A binder to this site on a bacterial ribosome-associated protein had to meet a chemically mixed surface, where basic side chains, amides and a glutamate lay among nonpolar groups. Covering the nonpolar groups can be favorable, but the polar ones need new partners if they lose their water. All structures and binding effects described here came from computational prediction, not from laboratory measurement.

Target sequence: MEKIIELKDEFIRLDQALKRGDLVQSGGHAKLLIQEGQVLVNGEVEYRRGKKLLAGDRISLNGQELLIK

Starting antibody Fv: VH: EVQLVQSGAEVKKPGASVKVSCKASGYSFTISAIHWVRQAPGQGLEWIGGINAGYGITKYRQKFQGRVTMTADTSTSTVYMELSSLRSEDTAVYYCARYTFELLPPGGYTMNMVWGQGTLVTVSS VL: DVQVTQSPSSLSASVGDRVTITCRSSQSLEDEDGDIDLSWYLHKPGKAPQLLIYEASNRTSGVPDRFSGSGSGTDFTLTISSLQPEDFATYYCMQFLQGKMTFGQGTKVEIK

Here is the predicted structure of the unmutated complex.
């Protein structure tokens, strides 16, 4: 249900987080879904594939969730 | 194989509503949005809106806001587009469409779009 | 809102000709990552539209090499290097941004 993404740096880009969480097949797949408004960050639709995610951010795609730590 | 199959042609009077269905197969129903695009006789392509079936999130072209409703039934992998208060200028072929994504080894990808066969809606008195 | 405008509205050409269609947007379609949210479609009467080019210059599967896309910022071009009889169609550019599709008005390519 919820997957934890551990930060290696100060942030991770939204497209990279989706890929690392296995919610998308590739960066291009992530871009498409983000541009279509399919991805929520903290409950709001996010259209920027390069959105910087920080510890505590929650990402939702298709009923699956990622938590950034 | 990704497919979108639409319901059949409709004839309606002005003021009525029409509900067109689009059944998806061969690709996860909830991963990409399904968009609706129409073409009236002698006119270009016009986007109506799109729906994310997973969240039920819709986005409509402003021109159609208040007259269009898009819904999804995940149990049948079907989306619906309902257009109300029909006018003669709503006569058009209505298409549903969705993006698909294919991996191309090594490390590449390509993007495509799958279209339904189209549904003719005729609005006449 | 973004507007995309095509030119010409129509053109006549012979088989073998080089055909160029332009699309201009009211604002830049290039994001901070260098991605361009513009595509080209072919549409023939009685058939569904067909994607040709995505991200300004990438041909989708099955699209012949004679079709190419180029451009950046606000100005984009679809080129058919040697027009074939099957290329007789109406062509649309389309911008996809923030979940919205905006089509150009179309360019009808007629043979002869």
């Amino acid at each position: 249900m919820e997957k934890i993404i551990e930060l290696k740096d100060e942030f991770i880009r939204l497209d990279q987080a989706l890929k690392r969480g296995d919610l998308v097949q590739s960066g291009g797949h992530a871009k498409l879904l983000i541009q279509e408004g399919q991805v929520l960050v903290n409950g709001e639709v996010e259209y920027r594939r390069g959105k910087k995610l920080l510890a505590g951010d929650r990402i939702s795609l298709n009923g699956q969730e990622l938590l950034i730590k | 194989e990704v497919q979108l199959v639409q319901s059949g042609a409709e004839v309606k009077k002005p003021g009525a509503s029409v509900k067109v269905s689009c059944k998806a197969s061969g690709y996860s129903f909830t991963i990409s949005a399904i968009h609706w695009v129409r073409q009236a006789p002698g006119q270009g392509l016009e986007w109506i809106g799109g729906i994310n079936a997973g969240y039920g999130i819709t986005k409509y072209r402003q021109k159609f806001q208040g007259r269009v409703t898009m819904t999804a039934d995940t149990s049948t992998s079907t989306v619906y587009m309902e257009l109300s208060s029909l006018r003669s200028e709503d006569t058009a072929v209505y298409y549903c469409a969705r993006y698909t994504f294919e991996l191309l080894p090594p490390g590449g990808y390509t993007m495509n779009m799958v279209w339904g066969q189209g549904t003719l809606v005729t609005v006449s008195s | 809102d973004v507007q995309v405008t095509q030119s010409p509205s129509s053109l006549s050409a012979s088989v073998g000709d080089r055909v160029t269609i332009t699309c201009r947007s009211s604002q830049s379609l290039e994001d901070e990552d260098g991605d361009i949210d513009l595509s080209w479609y072919l549409h023939k009467p009685g058939k569904a539209p067909q994607l040709l080019i995505y991200e300004a210059s990438n041909r989708t599967s099955g699209v012949p090499d004679r079709f190419s896309g180029s451009g950046s910022g606000t100005d984009f071009t679809l080129t058919i290097s040697s027009l074939q009889p099957e290329d007789f169609a109406t062509y649309y550019c389309m911008q996809f941004l923030q979940g919205k599709m905006t089509f150009g008005q179309g360019t009808k390519v007629e043979i002869k």

Binder residues are marked HC (heavy chain) or LC (light chain), and unmarked residues belong to the target. Numbering is sequential along each chain and follows no antibody scheme. Each variant was built on and compared with the reference, the best design up to that point.

HC M111D was flagged as lowering predicted affinity. In CDR-H3, HC Met111 had rested against target Leu32, whereas the aspartate variant could not be placed reliably. A charge beside this leucine was probably a poor substitute for nonpolar contact.

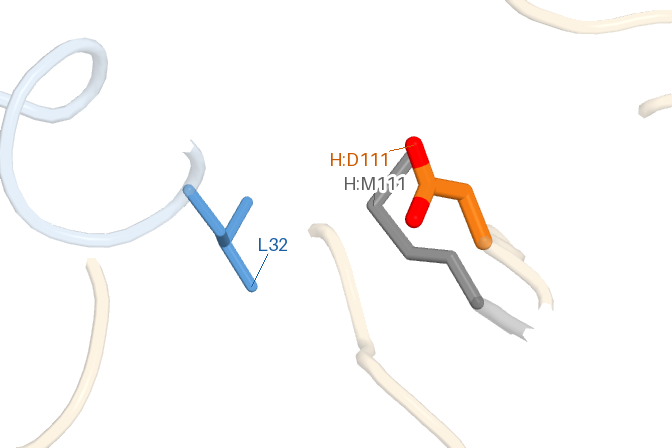
HC M111D beside target Leu32, with the old side chain in gray, the new one in orange and the target in blue. Here and below, any dashes link polar atoms that lie close in one sampled model; the text follows the consensus of the predictions, so the two can differ.

According to the model, HC S28D likely had no effect on binding. Neither residue at this CDR-H1 position engaged the target consistently. The nearby hydrogen bond from HC Thr30 to Asn62 disappeared without evident cost.

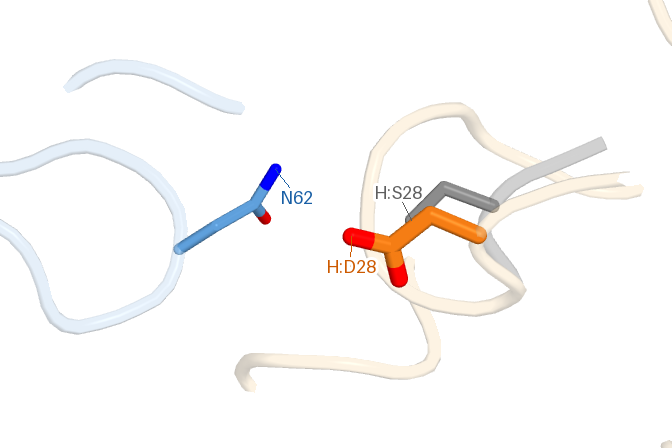
HC S28D with target Asn62.

Set against the reference, LC D35E was predicted to be an equivalent binder. The longer CDR-L1 side chain kept both salt bridges, to Lys31 and Arg49, although it no longer packed against Lys31. Charge appeared to matter more than length, and the aspartate was retained.

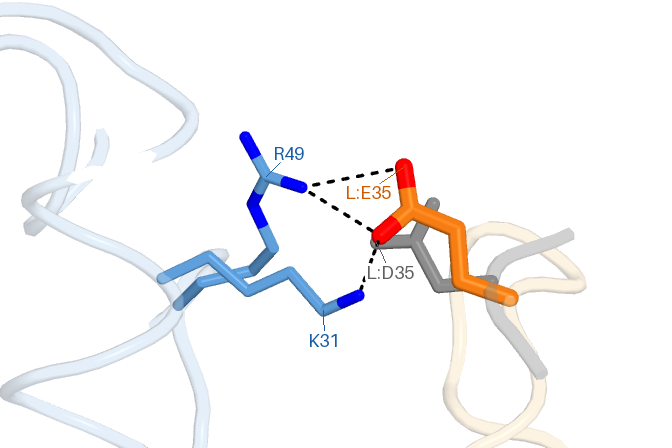
LC D35E with target Lys31 and Arg49.

For HC N52V, the prediction was much better binding, and this variant became the reference. In CDR-H2, valine gave up the asparagine's hydrogen bond to Gln38 but still lay against that residue. HC Ala33 exchanged its backbone hydrogen bond to Glu36 for packing, while HC Ile31 reached Asn62 and HC Phe101 reached Gln25. A compact nonpolar side chain may have let the surrounding loops settle more closely.

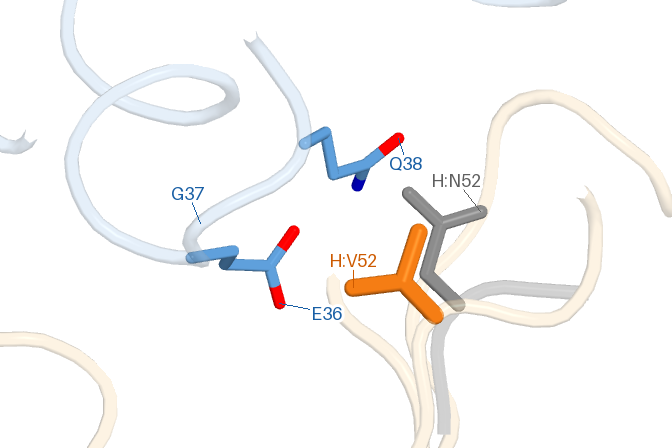
HC N52V with target Glu36, Gly37 and Gln38.

In the LC G99L variant, the modelled association with the target was weaker than in the reference. Leucine preserved the CDR-L3 backbone hydrogen bond with Gln35 and added contact with Glu36. However, Glu36 lost its hydrogen bond from HC His35, and heavy-chain packing against Tyr47 and Gln25 diminished. The added bulk seemed to disturb neighboring interactions.

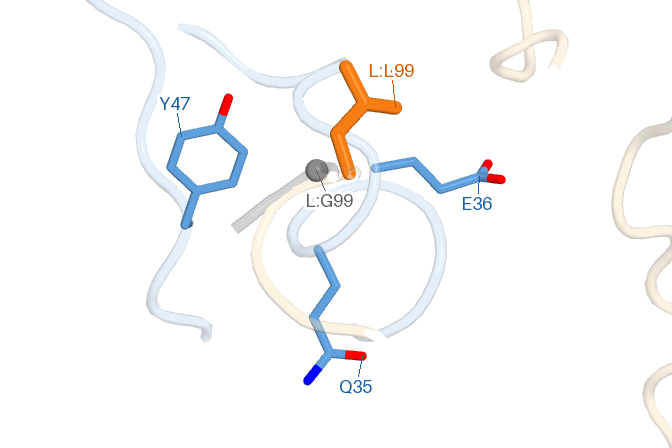
LC G99L with target Gln35, Glu36 and Tyr47.

Introduced into the reference, HC K59F produced a large loss in predicted binding. The CDR-H2 lysine had both lain along Tyr47 and hydrogen-bonded to it, and phenylalanine kept only the packing. HC Ile57 also parted from Val45, and HC Ala33 and HC Tyr99 stopped packing against Glu36. A rigid ring apparently could not replace a flexible chain with a charged tip.

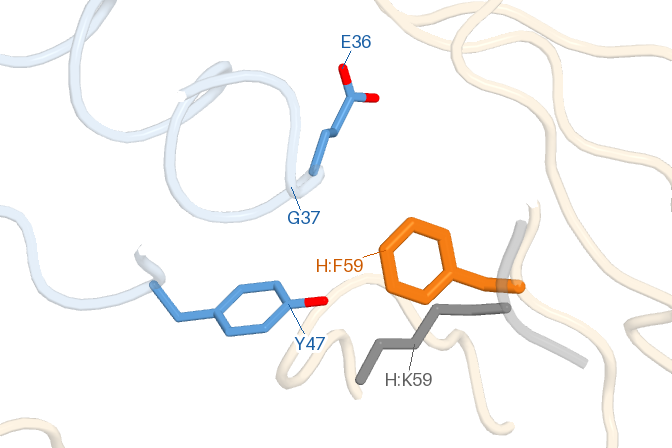
HC K59F with target Glu36, Gly37 and Tyr47.

HC Y109T registered a drop in computed affinity. The CDR-H3 tyrosine had covered Gly28, whereas threonine only grazed Ser26. Glycine leaves a helix backbone open to a flat ring, and threonine was probably too short to reach it.

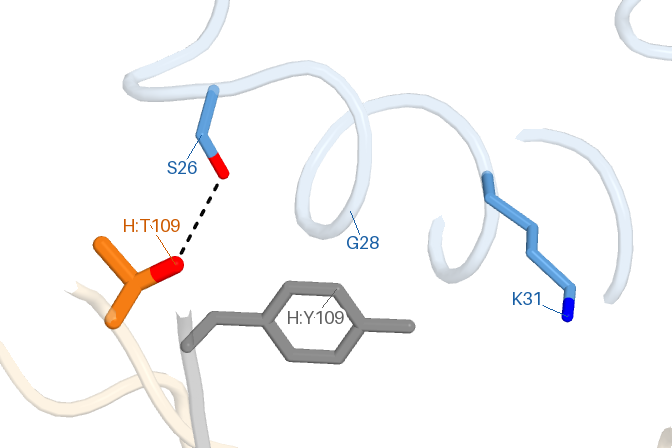
HC Y109T with target Ser26, Gly28 and Lys31.

The model indicated that HC F101W likely diminished binding. The CDR-H3 phenylalanine had fitted against Gln25, Gly28, His29 and Leu32. Tryptophan added a hydrogen bond to His29 but lost Gly28, suggesting that the larger ring sat less well on the helix.

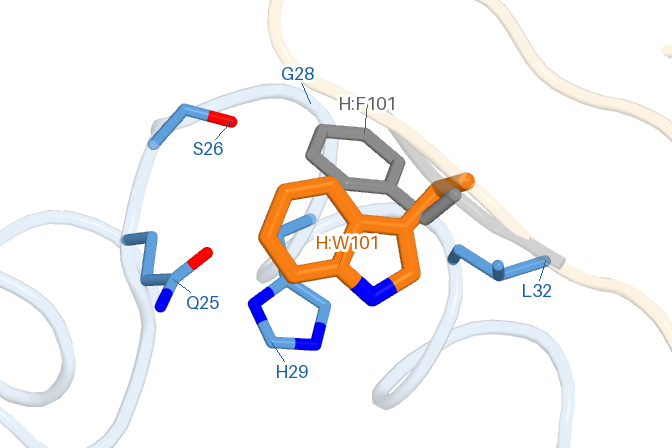
HC F101W with target Gln25, Gly28, His29 and Leu32.

Compared with the reference, HC I31D was a weaker binder in the prediction. Isoleucine had packed against Asn62, while aspartate made only glancing contact with Leu33 and Gln38. Among other rearrangements, the hydrogen bond from HC His35 to Glu36 vanished, as did packing against Leu40 and Val45. These losses presumably outweighed the contacts gained by HC Ala33 and HC Tyr55.

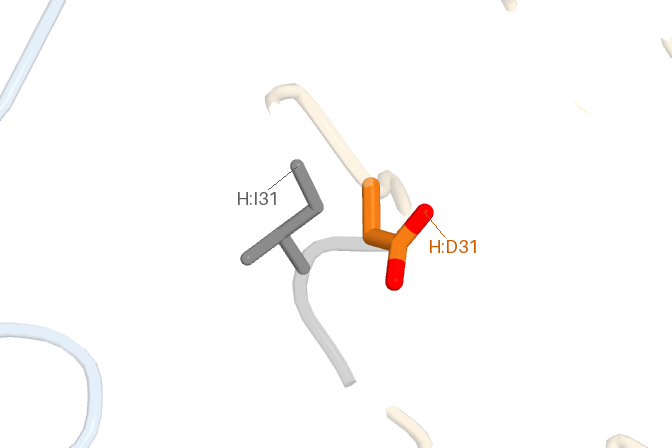
HC I31D, with the old binder laid onto the new pose and no target residue near enough to draw.

The verdict for HC G54Y was likely better binding in the model, and the mutation was carried forward. Glycine had made no stable contact, but tyrosine extended from CDR-H2 onto Asn62 and Gly63, and HC Tyr55 gained a hydrogen bond to Ser60. The ring probably helped by covering more of this target loop.

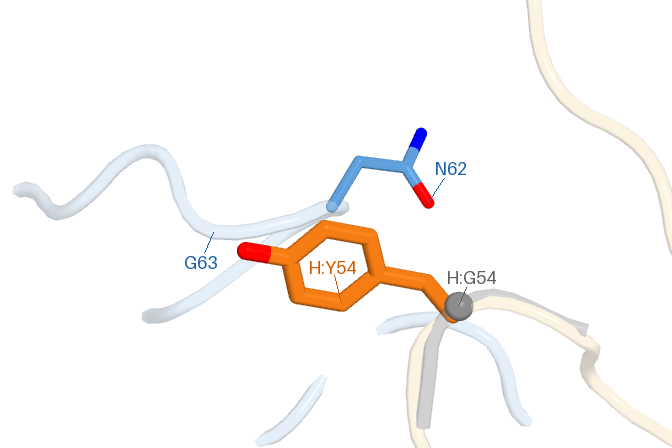
HC G54Y with target Asn62 and Gly63.

With HC I31D+A53V+M111I, predicted binding was stronger than in the reference, and all three mutations were kept. HC Asp31 only brushed Gln38 and Asn62, and HC Val53, like the alanine before it, made no lasting contact. HC Ile111 maintained the packing against Leu32, which HC Phe101 now also touched. A stiffer, branched side chain may have suited that leucine, but no mutation could be credited individually. The aspartate, unfavorable alone in the earlier reference, might have been either tolerated or outweighed here.

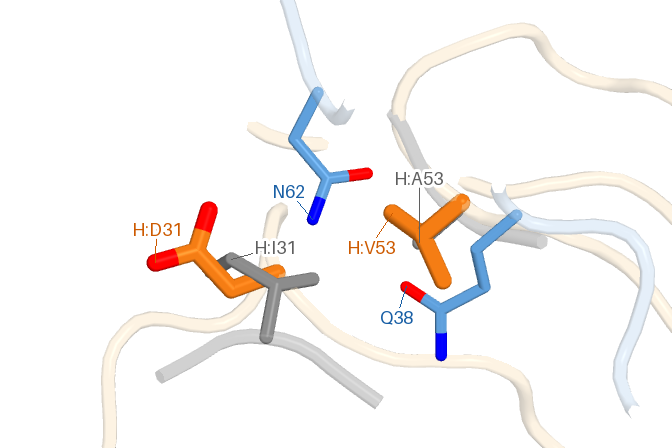
HC I31D+A53V with target Gln38 and Asn62.

Added to this reference, HC Y55W + HC L103V + LC G99D produced a loss in modelled binding. HC Tyr55 had hydrogen-bonded to Ser60 and the backbone of Asn62 and Gly63. Tryptophan stayed against Leu40 but replaced that network with a bond to the Gln38 backbone. HC Val103 still met Gln25, and LC Asp99 gained packing and a hydrogen bond with Tyr47. The lost network was a plausible cause, although the effects could not be separated.

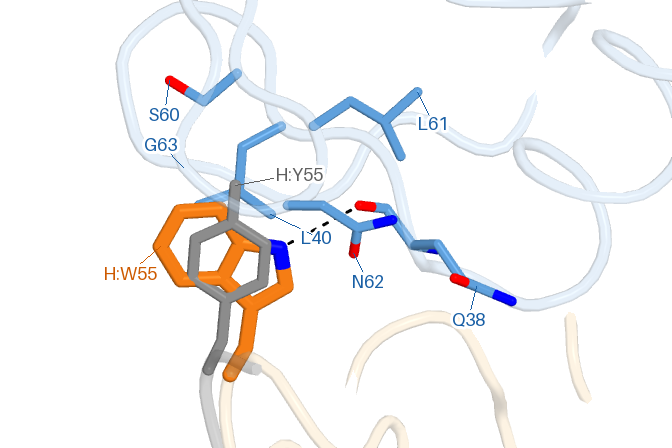
HC Y55W with target Gln38, Leu40, Ser60, Asn62 and Gly63.

HC Y54H left predicted affinity essentially flat and was not adopted. Histidine covered Asn62 and Gly63 as tyrosine had, suggesting that either flat ring could serve. Elsewhere, LC Asp35 lost its salt bridge to Lys31.

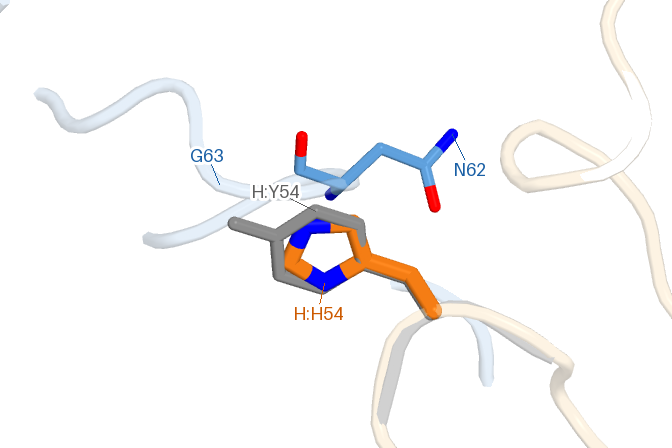
HC Y54H with target Asn62 and Gly63.

By the model's account, HC V52Y + HC L103Y + LC G99L likely weakened binding greatly. Each new residue added contacts: HC Tyr52 hydrogen-bonded to Asn62, HC Tyr103 to His29 and the Gln25 backbone, and LC Leu99 engaged Gln35 and Glu36. Meanwhile, HC Tyr55 lost its Ser60 hydrogen bond and Asn62 packing, and HC Phe101 left Gln25. Together, the three larger side chains may have pushed established contacts out of place.

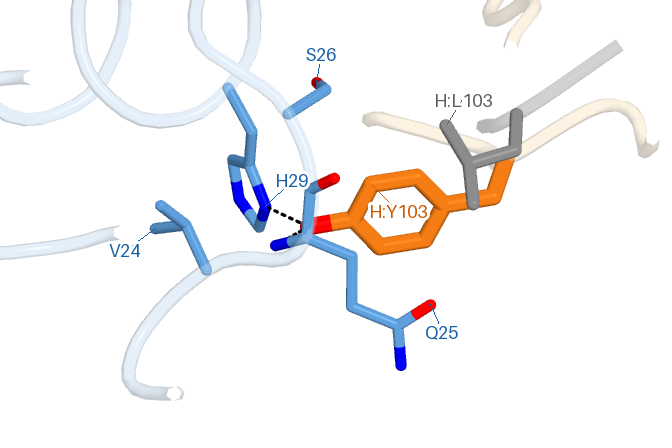
HC L103Y with target Gln25, Ser26 and His29.

Relative to the reference, HC F101Y was computed to be a comparable binder and was not retained. Tyrosine preserved the ring's packing, including Gly28, and added hydrogen bonds to Ser26 and the His29 backbone. These may only have offset the cost of desolvating the hydroxyl, or the accompanying loss of the salt bridge between LC Asp35 and Lys31.

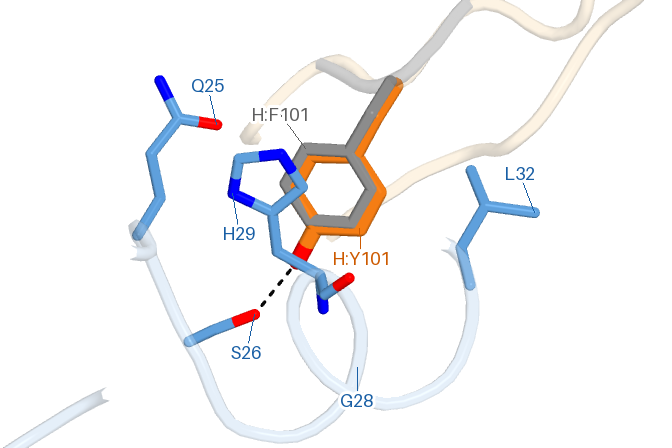
HC F101Y with target Gln25, Ser26, Gly28, His29 and Leu32.

For LC Q98Y, the expectation was no change in binding, and the reference stood. Both side chains rested against Tyr47 from CDR-L3, so the aromatic ring apparently offered nothing beyond the glutamine's contact.

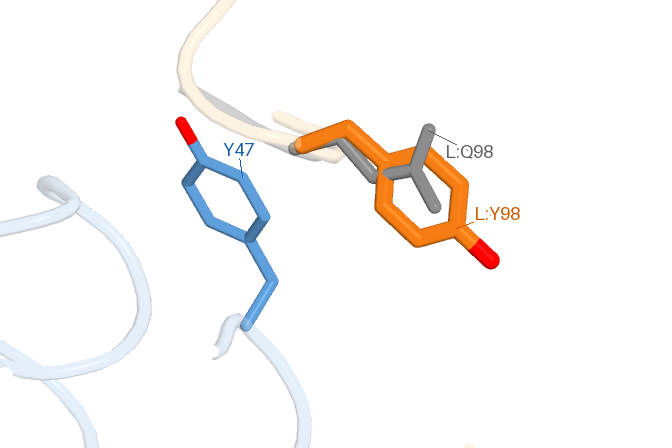
LC Q98Y with target Tyr47.

The best design overall carried HC I31D+N52V+A53V+G54Y+M111I with an unchanged light chain. It was predicted to bind far better than the start, and its interface was modelled with confidence.

Final sequence: VH: EVQLVQSGAEVKKPGASVKVSCKASGYSFTDSAIHWVRQAPGQGLEWIGGIVVYYGITKYRQKFQGRVTMTADTSTSTVYMELSSLRSEDTAVYYCARYTFELLPPGGYTINMVWGQGTLVTVSS VL: DVQVTQSPSSLSASVGDRVTITCRSSQSLEDEDGDIDLSWYLHKPGKAPQLLIYEASNRTSGVPDRFSGSGSGTDFTLTISSLQPEDFATYYCMQFLQGKMTFGQGTKVEIK

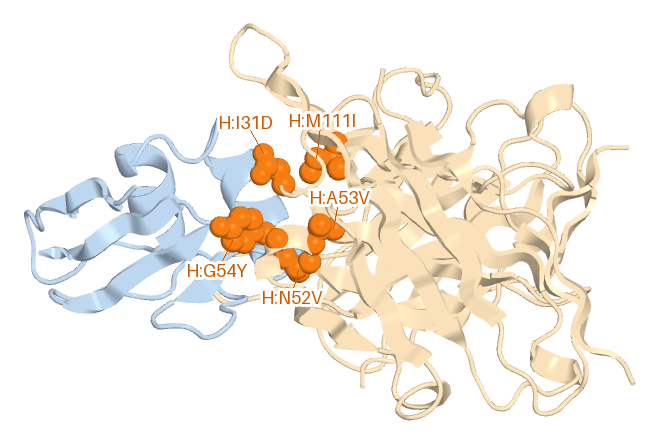
The final complex, with the target in pale blue, the binder in pale orange and side chains that differ from the start as orange spheres.

Taken together, the predictions favored close heavy-chain packing alongside acidic light-chain contacts. In CDR-H2, they favored a compact nonpolar residue at HC 52 against Gln38, a flat ring at HC 54 over Asn62 and Gly63, and lysine at HC 59 beside Tyr47. The best design also kept HC Tyr55 against Leu40, with its hydrogen bonds to Ser60 and the adjoining loop. In CDR-H3, the helix bearing Gly28 and Leu32 was best served by phenylalanine or tyrosine at HC 101, tyrosine at HC 109 and a nonpolar residue at HC 111. LC Glu32, LC Asp33, LC Asp35 and LC Glu55 paired with the basic group of Arg13, Lys31, Arg48 and Arg49, although only LC Asp35 was varied.

The predictions disfavored aspartate at HC 111, a short side chain at HC 109, phenylalanine at HC 59, tryptophan at HC 101 and leucine in place of LC Gly99. Added bulk was rewarded where it extended onto open target surface, whereas extra hydrogen bonds brought no predicted gain when existing contacts were lost along the way.